# Editing a minibinder against a Chloroflexota hydroxylase

A surface that mixes oily side chains with acidic ones poses an awkward chemical problem. Tryptophans and methionines favor burial, while the glutamates beside them give up their water only at a cost. The target here, a hydroxylase from Chloroflexota, presented that mixture on its helices to a 76-residue minibinder.

Target sequence: MTNERSLDEKLLEEGADWIAEMVSEELGGFIPSELCDLVMQAELKIRTETGDLLMDHDSMAERIMEIFIADPEVPTQDGAVSAFIVREILHWEDEFRSMAGHPRRVRG

Starting binder: QNLEFLPFETKRKVVKEEFKDRPDIIKFLDALEAGKALEIPIEELIKLEKKTASSEDPYRSVRPEIKYTIWKLKRQ

Here is the predicted structure of the unmutated complex.
């Protein structure tokens, strides 16, 4: 295995609080960094299992929500965690990657 | 969908034209291009952040970069 996966995990661990801050500011609310961590780990799992490293954010958000809806510890029913919020986290993850010098390509 | 979109360089040209009358923003963008944004005193960046409302940054490209630079400096 290359160090690429390990680097990605370290990069995202460092950036989760920045991503949470950007999403929180944009939405005018509070998004915990723990949610950003959950989203990014689910994203990594989905890209690894499907082999689709270019999956668009809308499709990714729908798949992540399928995982979250099945998880009783994630509060999806009251709208605290929604596909819209997941999509915003994915956007700001890409912005963080770009600023950190590790951009990736995503369809659409 | 254009997967070859190069938002950094293309977005930078559009942003500099949009903010051509804001020398404080232009100075920051020039420092960023030169790899010297972390040399800016954090107090100046905080003032720039406060002066750059989200509604003034329609490309979501100036304010996020200011906040990233501040975030990076705090972790030194």
């Amino acid at each position: 295995m290359t160090n690429e996966r390990s680097l990605d995990e370290k990069l995202l661990e460092e950036g989760a609080d920045w991503i949470a801050e950007m999403v929180s500011e944009e939405l005018g609310g509070f998004i915990p960094s723990e949610l950003c961590d959950l989203v990014m780990q689910a994203e990594l799992k989905i890209r690894t299992e499907t082999g689709d490293l270019l999956m668009d954010h809308d499709s990714m958000a729908e798949r992540i929500m399928e995982i979250f809806i099945a998880d009783p510890e994630v509060p999806t029913q009251d709208g605290a965690v929604s596909a819209f919020i997941v999509r915003e986290i994915l956007h700001w993850e890409d912005e963080f990657r770009s600023m950190a010098g590790h951009p990736r390509r995503v369809r659409g | 969908q254009n997967l070859e979109f190069l938002p950094f360089e293309t977005k930078r040209k559009v942003v500099k034209e949009e903010f051509k009358d804001r020398p404080d923003i232009i100075k920051f963008l020039d420092a960023l291009e030169a790899g010297k944004a972390l040399e800016i005193p954090i107090e100046e960046l905080i003032k720039l952040e406060k002066k750059t409302a989200s509604s003034e940054d329609p490309y979501r490209s100036v304010r996020p970069e200011i906040k990233y630079t501040i975030w990076k400096l705090k972790r030194q």

All structures and binding outcomes here were predicted by computer, and none was measured.

The starting binder engaged the target through its fourth helix. Its Pro64, Glu65, Tyr68 and Trp71 lay against nonpolar side chains, while its Arg60, Arg63 and Lys67 paired with glutamates. Each variant was made from the best binder so far, called the parent, and compared with it.

## Arginine in place of Glu4, histidine in place of Trp71

This variant was predicted to outperform the starting design, and it became the parent. Glu4, in a loop, had made no steady contact, whereas arginine formed salt bridges with target Glu26 and Glu88 and both touched and hydrogen-bonded to His91. Trp71 had lain against target Glu14, Trp18 and Phe96 and hydrogen-bonded to Asp17. Histidine kept Trp18 and bonded to the Glu14 backbone.

The pose shifted too: binder Lys72 paired with target Glu14, binder Glu49 left the like charge of target Glu25, and binder Arg60 lost target Glu26. This comparison could not divide the credit between the edits.

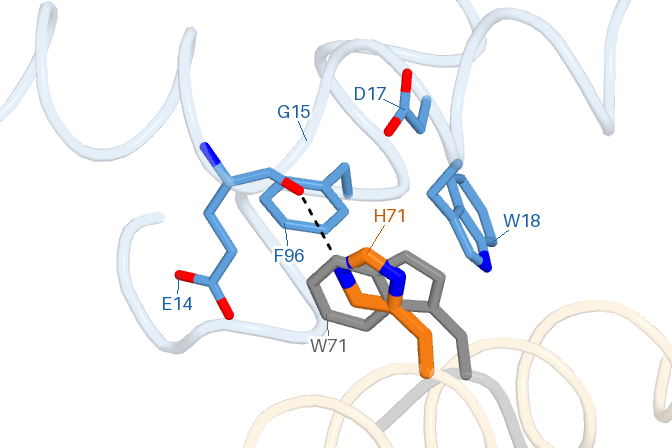
Histidine (orange) in place of Trp71 (gray), with target Glu14, Asp17, Trp18 and Phe96 in blue. In every panel, a dashed line is a polar contact in that particular model; a bond that most other predictions lack is treated as absent in the text.

## Threonine in place of Tyr68

The prediction was for a far worse binder, and the edit was dropped. Tyr68 had covered target Trp18, Phe96, Met99 and Ala100, hydrogen-bonding to the backbone of the last two. The variant had no reliable pose, plausibly because threonine was too short to replace the ring.

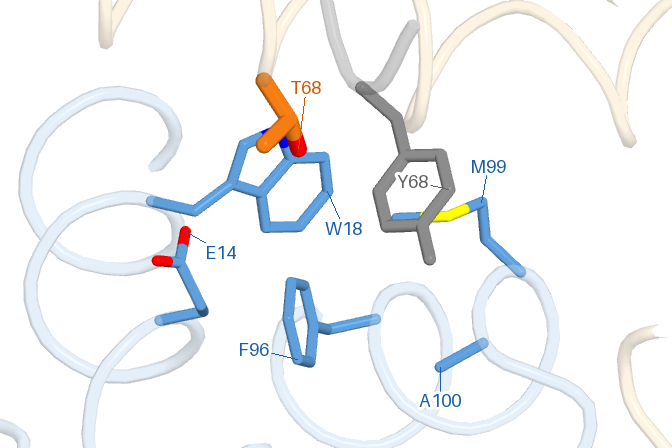
Threonine in place of Tyr68, with target Trp18, Phe96, Met99 and Ala100.

## Lysine in place of Asp30, tryptophan in place of His71

Predicted binding deteriorated, so the parent stayed. Position 30, on the second helix, made no steady contact with either side chain. Tryptophan touched target Glu14 and Trp18 but lacked histidine's backbone hydrogen bond. Binder Arg4 also lost target Glu88, and binder Glu49 again approached target Glu25. Any of these changes could have contributed.

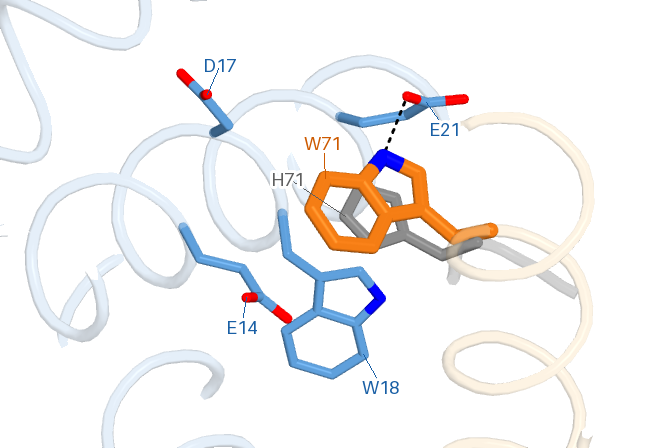
Tryptophan in place of His71 near target Glu14 and Trp18, with the old binder laid onto the new pose.

## Leucine in place of His71, aspartate in place of Arg75

This pair was predicted to underperform the parent badly and was set aside. No dependable pose emerged. Both original residues had contacted target Glu14, so losing histidine's hydrogen bond and bringing an acid near that glutamate were both reasonable suspects.

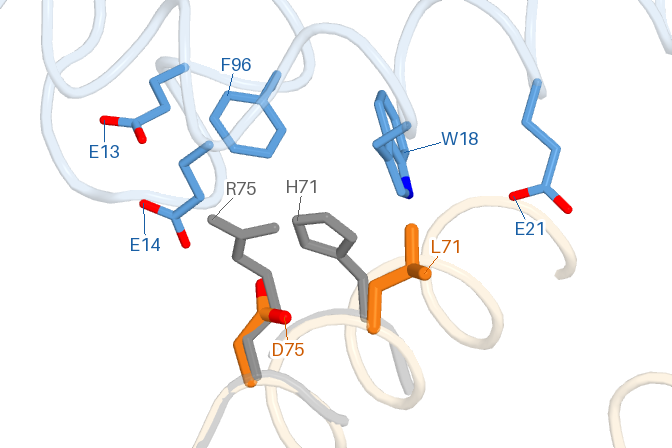
Leucine in place of His71 and aspartate in place of Arg75, laid onto the parent's pose near target Glu13, Glu14 and Trp18.

## Isoleucine in place of Arg4, alanine in place of Arg75

The variant was computed to be a worse binder and was not kept. Isoleucine only grazed target His91, giving up arginine's salt bridges and hydrogen bond, while alanine lost the contact with target Glu14. Binder Ser54 gained a hydrogen bond to target Glu25, and binder Arg60 reached target Glu26 and Trp92, apparently without covering the loss.

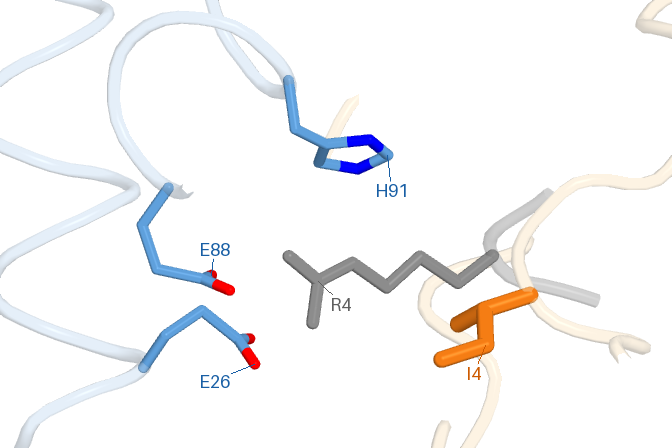
Isoleucine in place of Arg4, with target Glu26, Glu88 and His91.

## Tyrosine in place of Pro64

Modelled binding deteriorated sharply, and proline stayed. It had nestled against target Trp18, Met22 and Trp92. The tyrosine variant could not be placed with confidence, suggesting that a large, rigid ring fitted poorly among them.

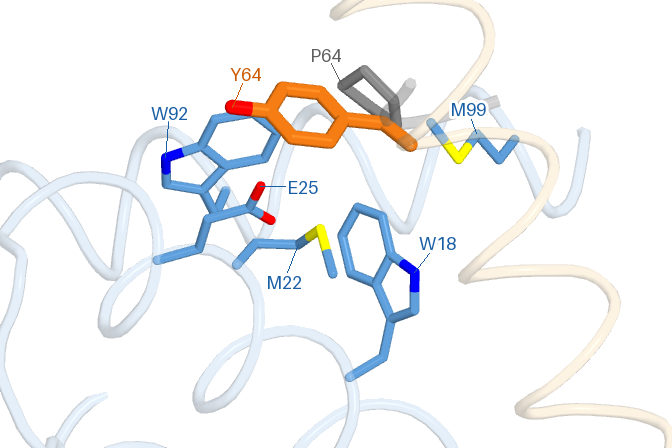
Tyrosine in place of Pro64, with target Trp18, Met22 and Trp92.

## Leucine in place of Phe8

This variant outperformed the parent in the prediction and replaced it. Phe8, on the first helix, had no lasting contact with the target, but leucine settled against target Ser98 and Met99. Its smaller, branched side chain probably fitted this edge better, extending the packing beyond the fourth helix.

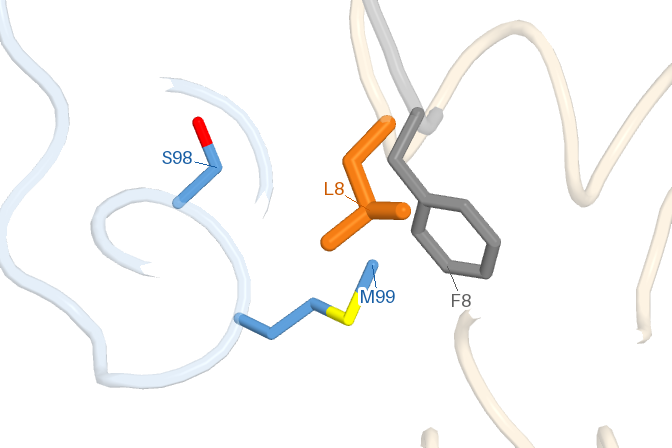
Leucine in place of Phe8, with target Ser98 and Met99.

## Isoleucine in place of Glu65

The expected result was a worse binder, so glutamate was retained. Both side chains touched target Met99, but the pose shifted, separating binder Arg4 from target Glu88 and binder Leu8 from target Ser98. An oilier neighbor for methionine seemed to come at the expense of contacts elsewhere.

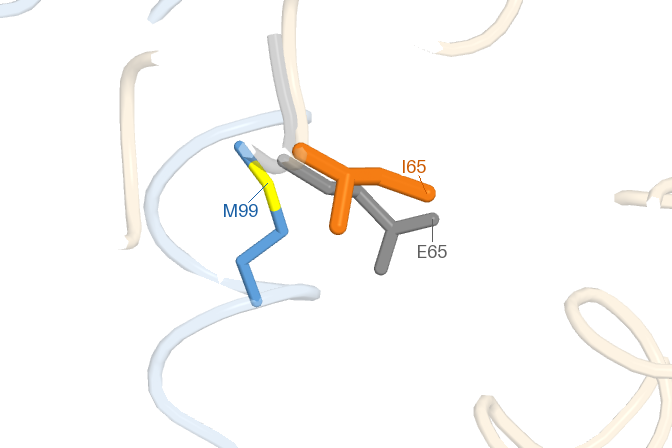
Isoleucine in place of Glu65, with target Met99.

## Tyrosine in place of both Leu8 and Arg63

Computed binding deteriorated, and neither edit was kept. Tyr8 maintained leucine's contacts with target Ser98 and Met99. Tyr63 touched target Met22 and Glu25, but offered Glu25 a hydrogen bond where arginine had made a salt bridge. The lost charge may have mattered, as may the return of a ring at position 8.

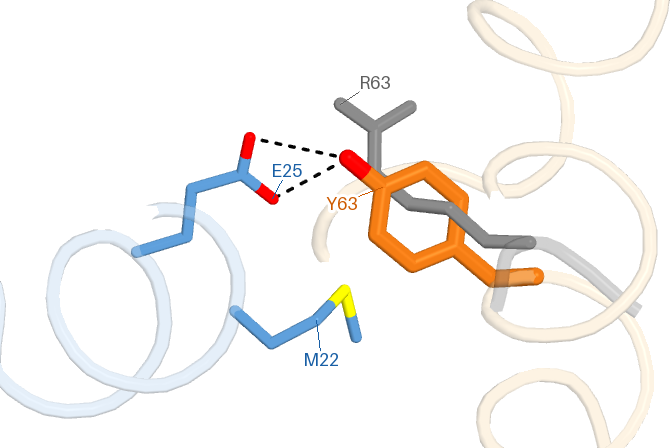
Tyrosine in place of Arg63, with target Met22 and Glu25.

## Phenylalanine in place of Tyr68

This variant was predicted to roughly match the parent, which kept its place. Phenylalanine met target Trp18, Phe96, Met99 and Ala100, just as tyrosine had. Together with the threonine result, this suggested that the ring did the work and the hydroxyl added little.

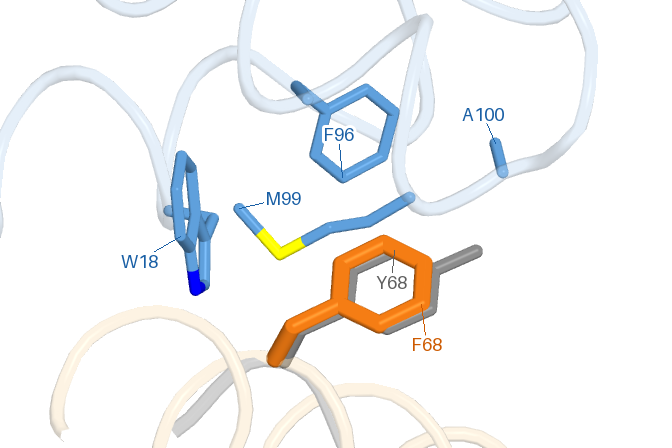
Phenylalanine in place of Tyr68, with target Trp18, Phe96, Met99 and Ala100.

## Histidine in place of Arg63, glycine in place of His71

The pair gave a far worse predicted binder, with no trustworthy pose, and was discarded. A mostly neutral histidine would struggle to replace Arg63's salt bridge to target Glu25. Glycine removed the side chain that had met target Glu14 and Trp18, and may also have loosened the helix.

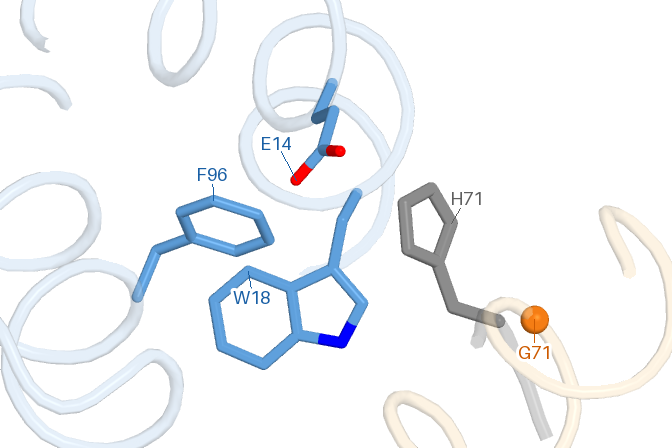
Glycine in place of His71, laid onto the parent's pose near target Glu14, Trp18 and Phe96.

## Methionine in place of Leu8, proline in place of Glu65

Predicted binding fell steeply, leaving the parent unchanged. Leu8 and Glu65 had both rested on target Met99, and the variant found no convincing pose. A proline directly after Pro64 could have distorted the fourth helix, though methionine's effect was not isolated.

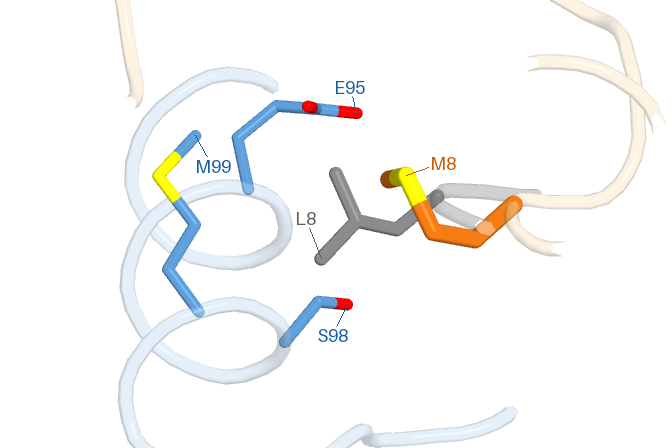
Methionine in place of Leu8, laid onto the parent's pose near target Glu95, Ser98 and Met99.

## Isoleucine in place of Pro64

This variant was predicted to outperform the parent by a wide margin and was carried forward. Isoleucine kept proline's contacts with target Trp18 and Trp92 and exchanged Met22 for Met99. Binder Arg60 regained its salt bridge with target Glu26, while binder Tyr68 lost target Ala100. A branched aliphatic side chain probably filled the space by the tryptophans better than proline, without tyrosine's bulk.

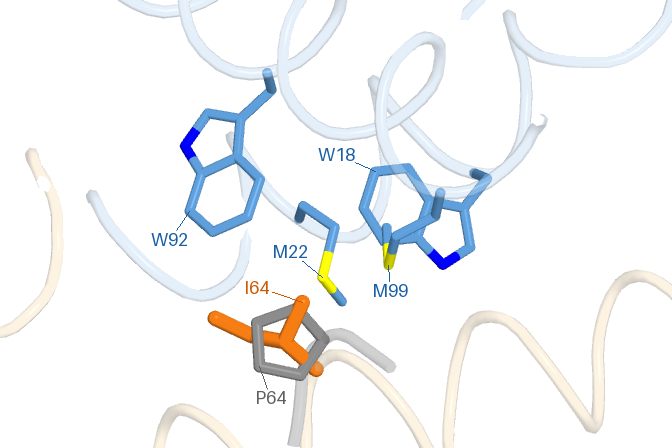
Isoleucine in place of Pro64, with target Trp18, Met22, Trp92 and Met99.

## Arginine in place of Lys67

The edit made a worse binder in the prediction, so lysine stayed. Lys67 had lain along target Glu21 and Met22 and formed a salt bridge with Glu21. Arginine kept that bridge and Met22, and added a bridge to Glu25, but no longer packed against Glu21. Close fit may have been worth more than the extra charge pairing.

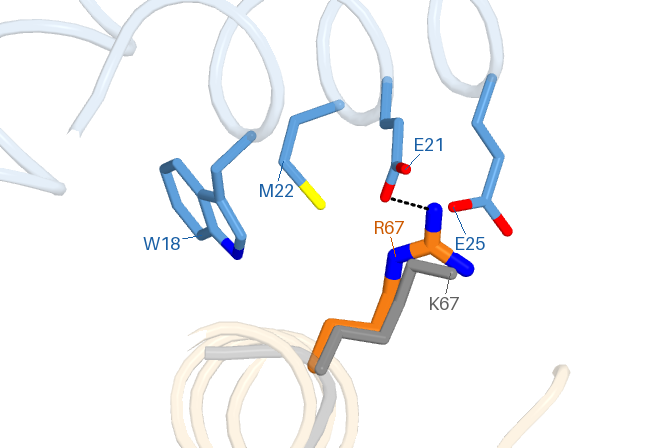
Arginine in place of Lys67, with target Glu21, Met22 and Glu25.

## Valine in place of Lys67

Modelled binding deteriorated severely, and the edit was rejected. There was no reliable pose to inspect, but short, uncharged valine could not have reproduced the salt bridge to target Glu21. The position seemed to need both reach and positive charge.

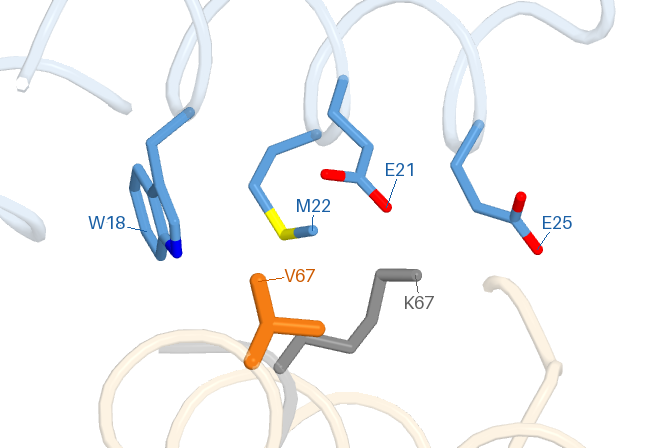
Valine in place of Lys67, with target Glu21, Met22 and Glu25.

## Phenylalanine in place of Ile64, valine in place of Arg75

This variant fell far below the parent in predicted binding and was dropped. Phenylalanine kept target Trp92 but traded Trp18 and Met99 for Met22 and Glu26. Valine still touched target Glu14, though without a positive charge. The result echoed tyrosine at position 64, but either edit could have contributed.

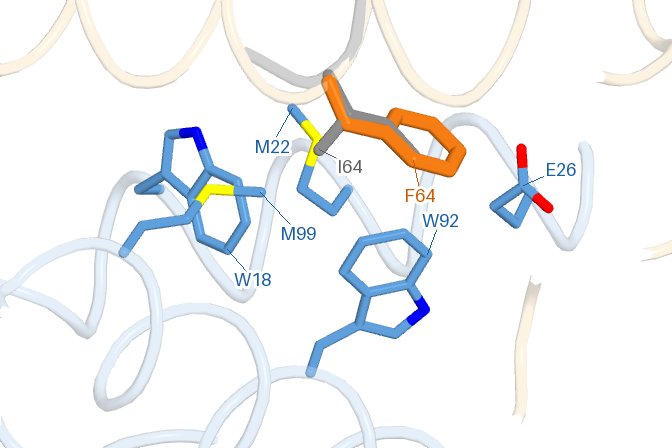
Phenylalanine in place of Ile64, with target Trp18, Met22, Glu26, Trp92 and Met99.

## Leucine in place of Arg4

A far worse binder was predicted, and arginine was retained. Arg4 had paired with target Glu88 and leaned on His91, whereas leucine lay against Glu95 in a shifted pose. Binder Lys11 and Arg60 lost their salt bridges to target Glu95 and Glu26, and binder Leu8 moved from target Ser98 to Gly101. New contacts, from binder Phe5 to target Arg105 and binder Lys11 to target Ser98, did not compensate. Arg4 therefore seemed to help hold the whole binder in position.

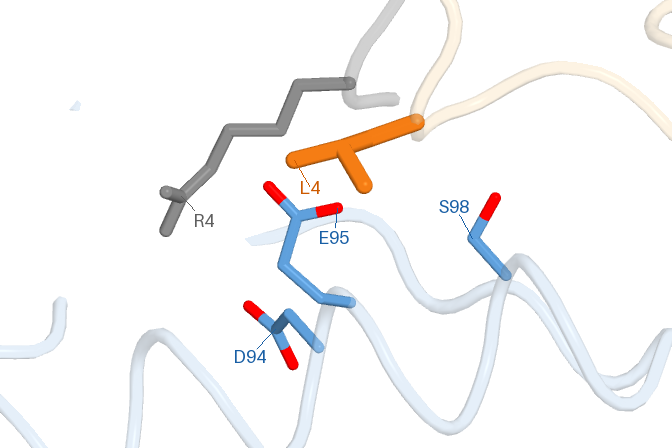
Leucine in place of Arg4 near target Asp94, Glu95 and Ser98, with the old binder laid onto the new pose.

## Asparagine in place of Leu8, tryptophan in place of Ile64

Computed binding deteriorated greatly, no credible pose emerged, and the parent stood. Tryptophan probably crowded the space that isoleucine had occupied among target Trp18, Trp92 and Met99. Polar asparagine may also have been a poor substitute for leucine against Met99.

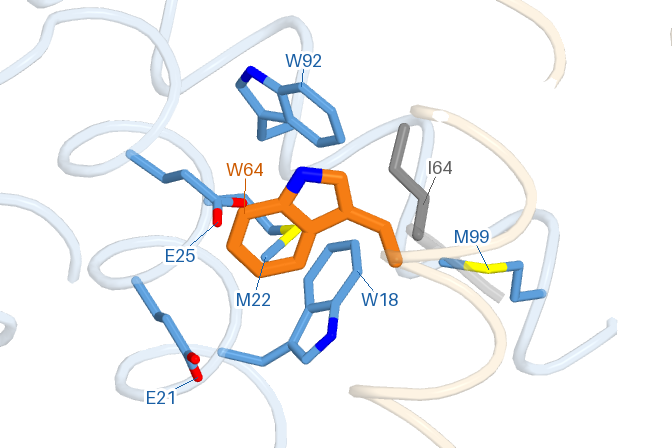
Tryptophan in place of Ile64, laid onto the parent's pose near target Trp18, Met22, Trp92 and Met99.

## Tryptophan in place of His71

On its own, this edit was predicted to underperform the parent, and histidine stayed. Tryptophan spread over target Glu14, Gly15, Trp18 and Phe96 and hydrogen-bonded to Asp17, but lost the bond to the Glu14 backbone. Histidine's compact fit and backbone bond apparently counted for more than broader coverage.

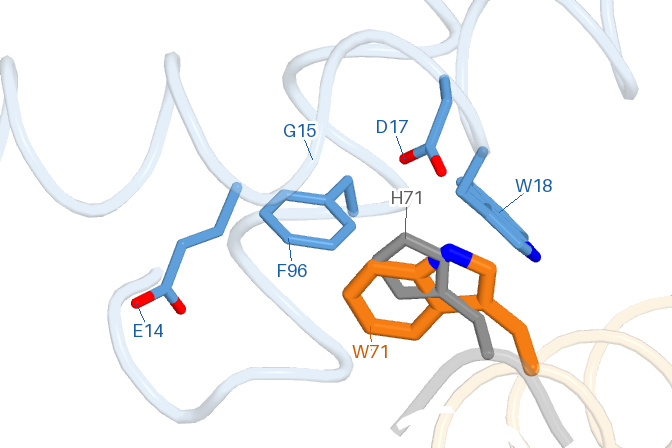
Tryptophan in place of His71, with target Glu14, Gly15, Asp17, Trp18 and Phe96.

## The best design and what the target wanted

The best design was the variant that introduced isoleucine in place of Pro64. It also carried arginine in place of Glu4, leucine in place of Phe8 and histidine in place of Trp71. Its predicted binding was far better than the starting design's, and its interface was modelled with confidence.

Final binder: QNLRFLPLETKRKVVKEEFKDRPDIIKFLDALEAGKALEIPIEELIKLEKKTASSEDPYRSVRIEIKYTIHKLKRQ

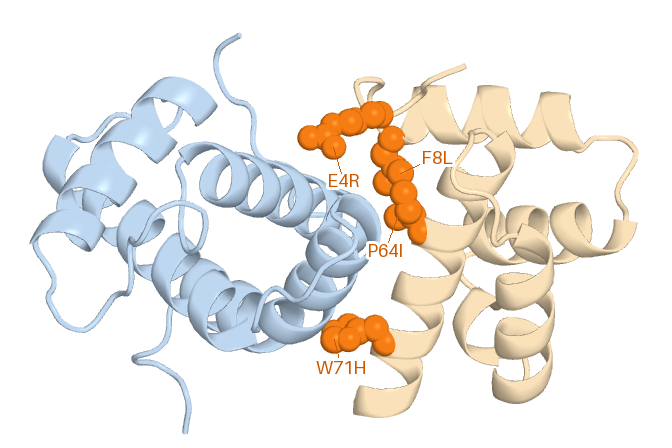
The final complex, with the target in pale blue, the binder in pale orange and the side chains that differ from the start as orange spheres.

The predictions favored a closely fitted nonpolar center on the binder's fourth helix. Position 64 did best with isoleucine against target Trp18, Trp92 and Met99, and position 68 with a tyrosine or phenylalanine ring over Trp18, Phe96 and Met99. At the margins, histidine was preferred to tryptophan at 71, leucine to phenylalanine at 8, and glutamate to isoleucine at 65.

Around that center, they favored long, positive side chains facing the target's acids. The clearest cases were binder Arg4 with target Glu88 and binder Lys67 with target Glu21, where even arginine fell short. Binder Lys11, Arg60, Arg63 and Arg75 met target Glu95, Glu26, Glu25 and Glu14 respectively, although none was edited alone.

The predictions disfavored aromatic bulk at 64, loss of the ring at 68, and aliphatic replacements at 4 or 67. Proline at 65 and glycine or leucine at 71 also looked risky, though each appeared only alongside another edit. Added contacts did not reliably improve predicted binding, which was best when a snug center left the surrounding salt bridges in place.